Side-chain replacements in an antibody Fv modelled against a sulfur relay protein

Target, a TusE/DsrC/DsvC family sulfur relay protein from Thermanaerosceptrum fracticalcis: MAMARMDREGYLVDWSEWDEEVAQVLARDEGIEHLTEKHWLVISFIRNYYEDFQQIPSLRKICTHTGLNTLEIYRLFPSGPVRGPCRIAGLSSLSGC

Starting Fv: VH: QVQLVQSGAEVKKPGSSVKVSCKASGGTSDLQAISWVRQAPGQGLEWMGGIVLTIGTANYAQKFQGRVTITADESTSTAYMELSSLRSEDTAVYYCARLSFINRELDFWGQGTLVTVSS VL: DIQMTQSPSSLSASVGDRVTITCRASQSVLFFLNWYQQKPGKAPKLLIYAASNLQSGVPSRFSGSGSGTDFTLTISSLQPEDFATYYCQQNYKKPLTFGQGTKVEIK

The site was largely helical. In the starting model, VH covered target residues F45, N48, Y49, D52, F53 and H65, while VL lay against E20, E37, W40 and S44. Numbering is sequential along each chain, rather than by an antibody scheme; binder residues carry a VH or VL label, and unlabelled residues belong to the target. All structures and binding effects described here came from computation, not experiment. Each round modified the working design, the best found up to that point, and was compared with it.

Round 1 tested VL L30→Y in CDR-L1, where the leucine rested against E20 and W40. Predicted affinity fell, and the leucine was kept. The variant could not be placed on the target with confidence, so its contacts were unknown; the ring may have been too bulky for this spot.

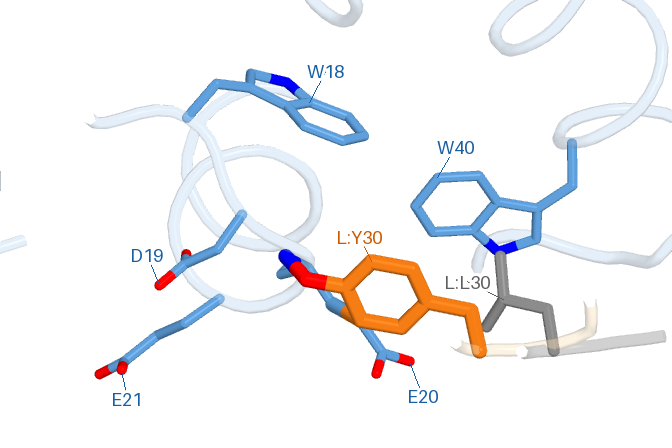
VL L30→Y near target E20 and W40, with the old side chain in gray, the new one in orange and target residues in blue. Each close-up shows one of several predicted models, with close polar atoms joined by dashes; the text follows the consensus of the predictions, so the two can differ.

Round 2 paired VH A33→I in CDR-H1 with VH T57→R in CDR-H2. The alanine had no stable contact, and the threonine only grazed D52. Predicted affinity rose, and both replacements entered the working design. The arginine lay along D52 and Q54, the isoleucine brushed D52, and VH F101 gained N48 and Y49, although VH I102 lost H65. Longer reach toward an acidic patch probably helped, but neither replacement was tested alone.

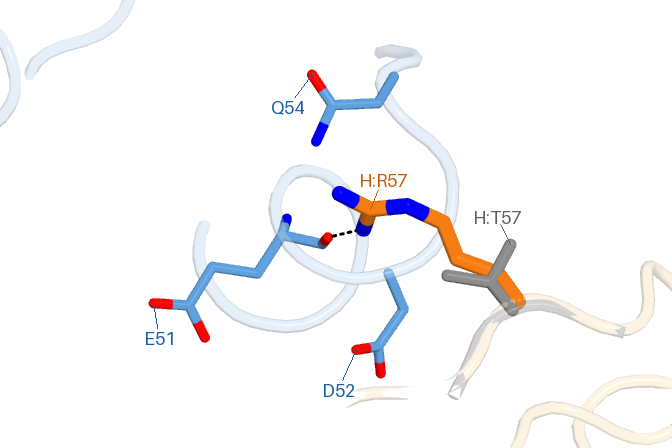
VH T57→R with target E51, D52 and Q54.

In round 3, VH T54→Y replaced a CDR-H2 threonine that lightly touched F53. The result was a fall in predicted affinity, and the threonine stayed. The tyrosine found no lasting partner, while VH I102 moved from L41 and F45 to H65. Losing that hydrophobic packing was a plausible cause.

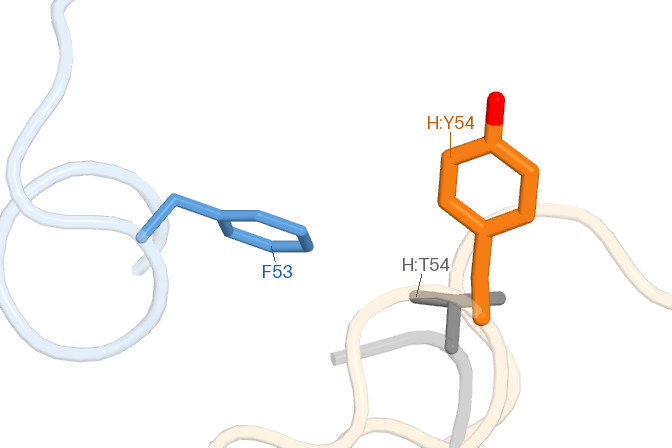
VH T54→Y beside target F53.

VH L31→S, in round 4, shortened a CDR-H1 residue that contacted F45, Y49, F53 and H65. Predicted affinity was essentially unchanged, and the replacement was not adopted. The serine only skimmed F53, the salt bridge from VH D30 to K61 disappeared, and VH F101 exchanged N48 for H65. Despite its broad contact, the leucine appeared dispensable.

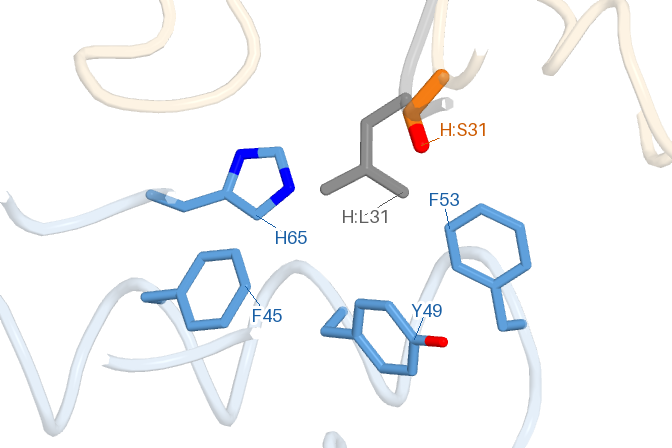
VH L31→S with target F45, Y49, F53 and H65.

Round 5 combined VH S29→G, VH D30→N, VL L30→Q and VL F32→A. VH S29 had grazed H65, and VH D30 had formed a salt bridge with K61 and a hydrogen bond to H65. VL L30 had touched E20 and W40, and VL F32 had touched W40 and S44. Predicted affinity fell, and the set was discarded. No reliable binding geometry emerged. Stripping nonpolar surface from around W40 may have contributed, though no single replacement could be blamed.

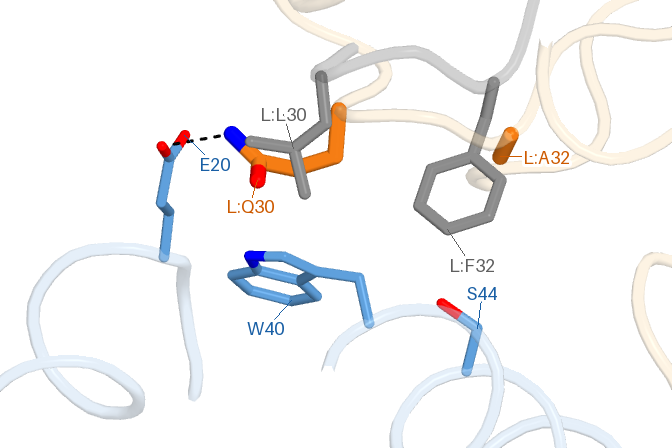
VL L30→Q and VL F32→A with target E20, W40 and S44.

Round 6 introduced VH F101→I in CDR-H3. The phenylalanine had packed against F45, N48, Y49, D52 and F53, with a backbone hydrogen bond to N48. This raised predicted affinity and was carried forward. The isoleucine kept those interactions except the one with D52, and VH R104 gained a salt bridge to E51. A compact aliphatic group probably suited the aromatic cluster without crowding the neighbouring carboxylate.

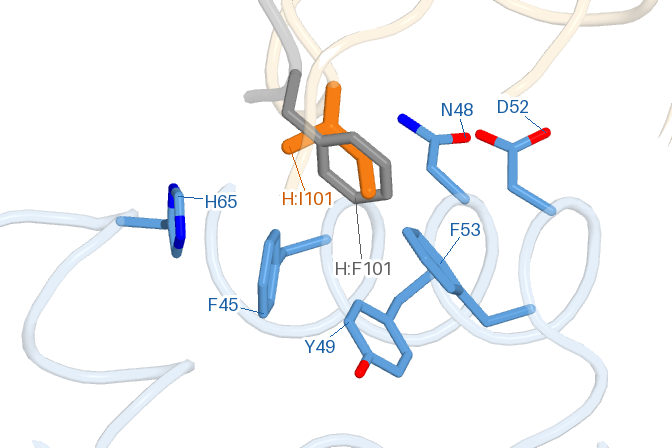
VH F101→I among target F45, N48, Y49, D52 and F53.

In round 7, VH R104→H replaced the CDR-H3 arginine that hydrogen-bonded to N48 and formed salt bridges with E51 and D52. Predicted affinity held level, so the arginine remained. The histidine lay against N48 and D52 and hydrogen-bonded to the latter. VH I33, VH I101 and VH I102 gained contacts, whereas VH D30 and VH L31 lost some. The arginine's salt bridges seemed to offer little net advantage.

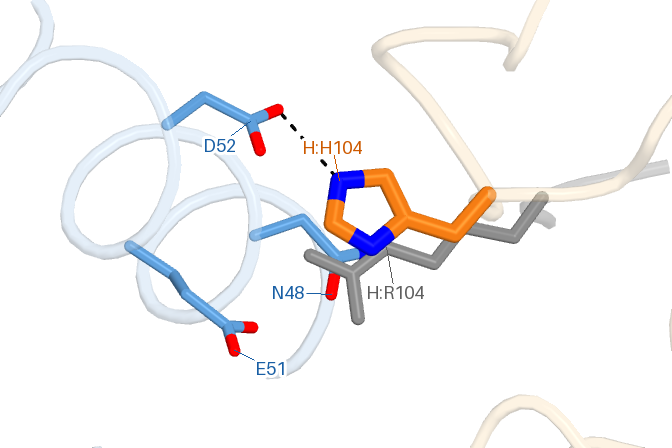
VH R104→H with target N48, E51 and D52.

Round 8 made the CDR-H3 replacement VH I102→L, at a residue touching L41, F45 and T66 and bonded to N48 through its backbone. Predicted affinity rose, and the leucine was retained. It kept the same partners, while VH I33 settled against D52 and VL F31 reached L41. Moving the side-chain branch outward may have let the surrounding loops sit closer.

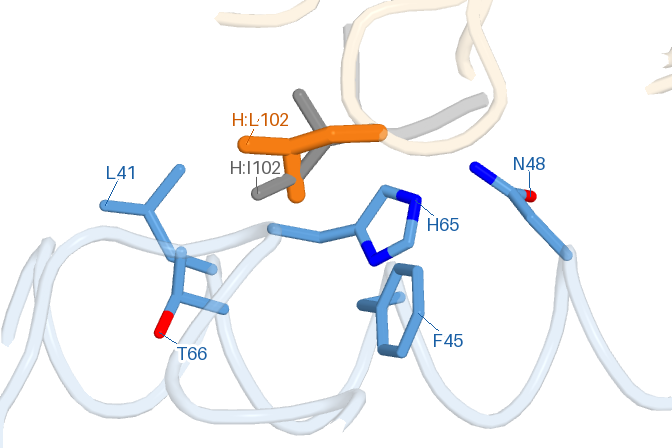
VH I102→L with target L41, F45, N48 and T66.

Round 9 returned to the leucine against E20 and W40 with VL L30→I. A rise in predicted affinity brought this into the working design. The isoleucine had the same partners, so the contacts did not explain the gain. Taken with the tyrosine and glutamine variants, it suggested a preference for a medium-sized aliphatic side chain.

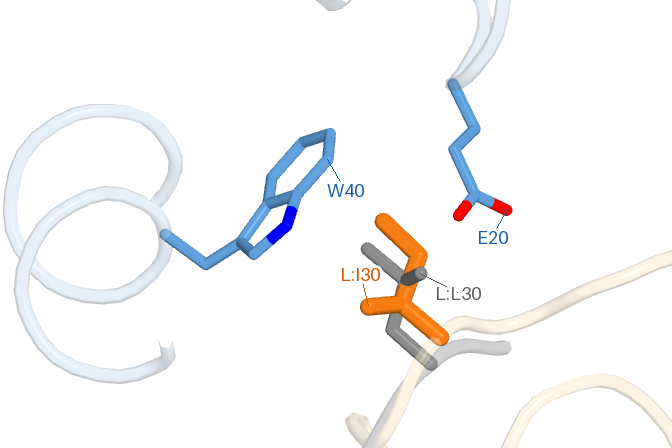
VL L30→I with target E20 and W40.

Round 10 combined VH N103→F and VH L106→F in CDR-H3 with VL Y92→F and VL K93→L in CDR-L3. VH N103 had just reached L41, and VH L106 had no persistent contact. VL Y92 had touched W18 and hydrogen-bonded to the E20 backbone, while VL K93 had bonded to the W18 backbone. Predicted affinity rose, and all four were kept. VH F103 packed against L41, VL F92 against W18, E20 and W40, and VL L93 against W18; VH F106 stayed clear of the target. VL K94 also gained a salt bridge to E51. Hydrophobic packing apparently outweighed the lost hydrogen bonds, although individual contributions were unresolved.

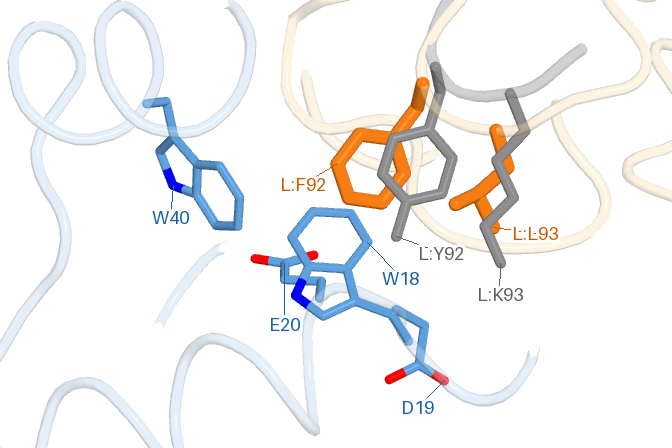
VL Y92→F and VL K93→L with target W18, D19, E20 and W40.

VL N91→G, in round 11, removed a CDR-L3 side chain that made no consistent target contact. Predicted affinity rose, and the glycine was adopted. It made no contact either, while VH L102 lost T66, VL F92 lost E20 and VL K94 lost its salt bridge to E51. These changes did not account for the gain; relief of strain within the loop was one possibility.

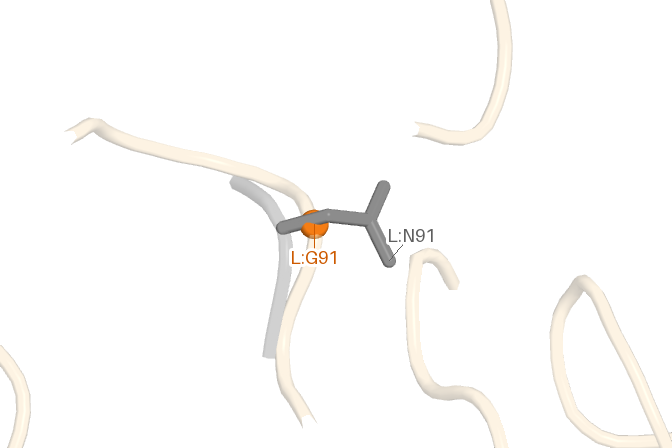
VL N91→G, with no target residue near enough to be drawn.

Round 12 tested VH V52→A, trimming a CDR-H2 valine that lay against D52 and F53. Predicted affinity scarcely moved, and the valine stayed. The alanine kept only F53, and VH R57 lost a hydrogen bond to the D52 backbone. New contacts from VH I33 to F53, VH L31 to Y49 and VL F92 to E20 may have compensated.

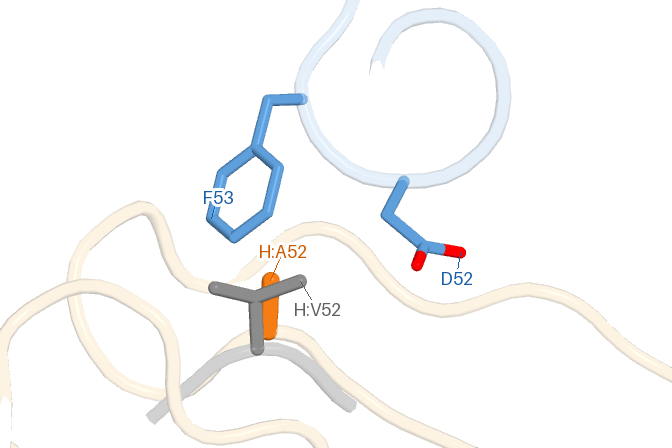
VH V52→A with target D52 and F53.

In round 13, VH R104→S replaced the arginine that lay against N48 and paired with E51 and D52. There was no appreciable change in predicted affinity, and the working design was left as it was. The serine only brushed N48. VH L102 lost its backbone bond to N48 but regained T66, and VH N59 hydrogen-bonded to D52 as VH I33 left it. As with histidine, the result suggested that a positive charge was optional here.

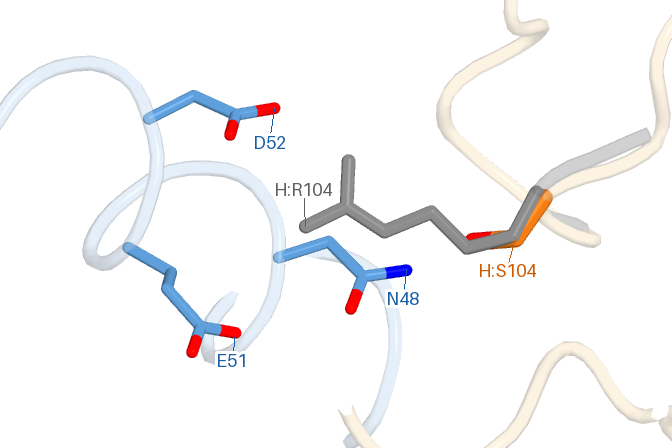
VH R104→S with target N48, E51 and D52.

Round 14 examined VL Q27→Y, at a CDR-L1 residue in marginal contact with D19. Predicted affinity stayed about the same, and the glutamine was kept. The tyrosine did not engage the target, consistent with a position on the rim of the interface.

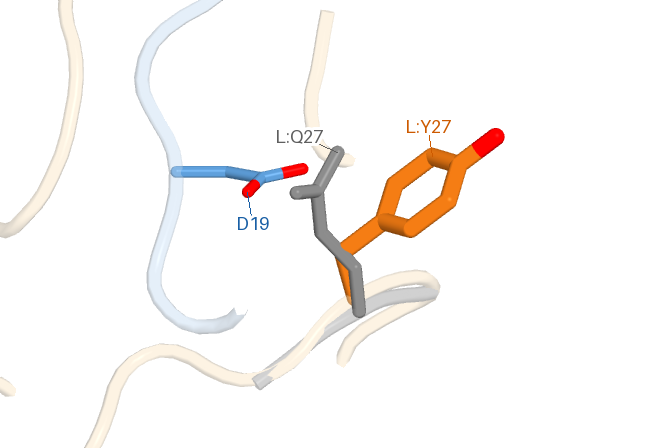
VL Q27→Y near target D19.

VL S28→Y followed in round 15, replacing the CDR-L1 serine that touched and hydrogen-bonded to E20. The effect on predicted affinity was neutral, and the serine remained. The tyrosine rested on E20 without the bond, and VL F92 regained E20, so packing may have offset the polar loss.

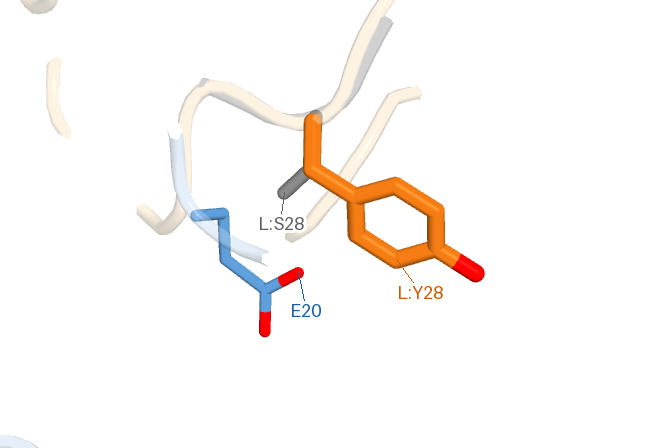
VL S28→Y beside target E20.

Round 16 paired VH I101→Y with VL F32→Y. The isoleucine had contacted F45, N48, Y49 and F53, and the phenylalanine W40 and S44. Predicted affinity fell, and neither replacement was kept. VH Y101 added hydrogen bonds to D52 and the N48 and Y49 backbones but lost F53. VL Y32 bonded to S44 and the W40 backbone but no longer packed against W40. VH R104 gained a bond to N48 but lost its D52 salt bridge, and VH L102 lost its backbone bond to N48. The new bonds probably failed to repay the cost of burying hydroxyls and losing aromatic contacts, though the two replacements were not separated.

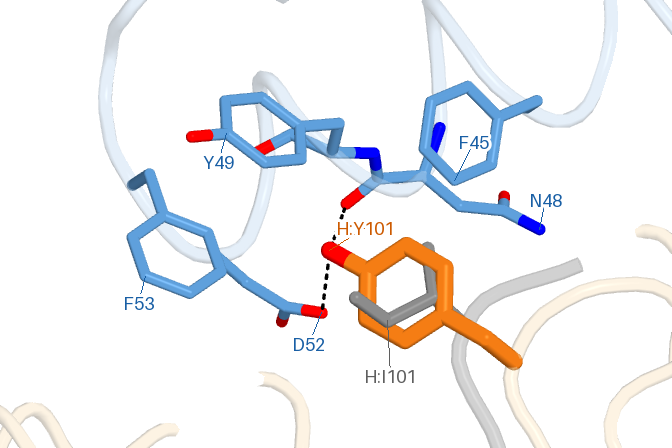
VH I101→Y with target F45, N48, Y49, D52 and F53.

Round 17 tested VL F31→I, at a CDR-L1 ring spanning E37, W40 and L41. Predicted affinity was little changed, and the phenylalanine stayed. The isoleucine retained only E37, suggesting that the ring's wider reach added little.

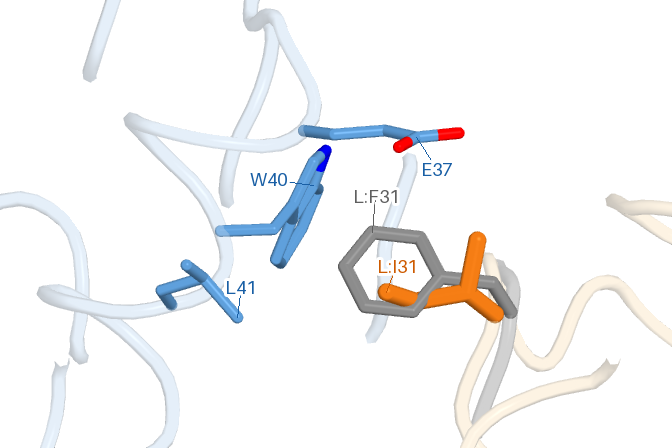
VL F31→I with target E37, W40 and L41.

The best design overall was that of round 11, with a confidently modelled interface and a predicted affinity far above that of the starting Fv. It carried VH A33→I, VH T57→R, VH F101→I, VH I102→L, VH N103→F, VH L106→F, VL L30→I, VL N91→G, VL Y92→F and VL K93→L.

Final Fv: VH: QVQLVQSGAEVKKPGSSVKVSCKASGGTSDLQIISWVRQAPGQGLEWMGGIVLTIGRANYAQKFQGRVTITADESTSTAYMELSSLRSEDTAVYYCARLSILFREFDFWGQGTLVTVSS VL: DIQMTQSPSSLSASVGDRVTITCRASQSVIFFLNWYQQKPGKAPKLLIYAASNLQSGVPSRFSGSGSGTDFTLTISSLQPEDFATYYCQQGFLKPLTFGQGTKVEIK

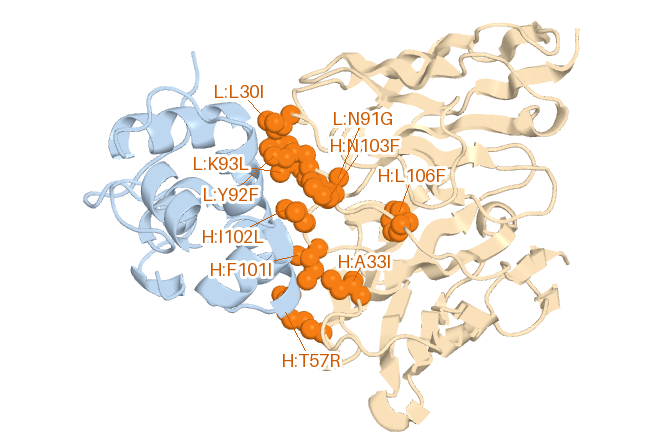
The final complex, with the target in pale blue, the binder in pale orange and side chains differing from the start as orange spheres.

Overall, the predictions favored well-fitted nonpolar side chains on two patches. Over L41, F45, Y49 and F53, they preferred isoleucine at VH 101 and leucine at VH 102, both bonded to N48 through the backbone. Around W18 and W40, they preferred isoleucine at VL 30, with phenylalanine retained at VL 32 and glycine at VL 91, off the contact surface. Phenylalanine at VH 103 and VL 92, leucine at VL 93, and VH I33 and VH R57 near D52 were supported only in combination.

VH 31, VH 52, VH 104, VL 27, VL 28 and VL 31 tolerated the alternatives tried, and the salt bridges of VH R104 appeared optional. The predictions argued against tyrosine at VL 30 or VH 54 and, on evidence from combined replacements, against thinning the nonpolar cover on W40 or adding hydroxyl-bearing rings at VH 101 and VL 32.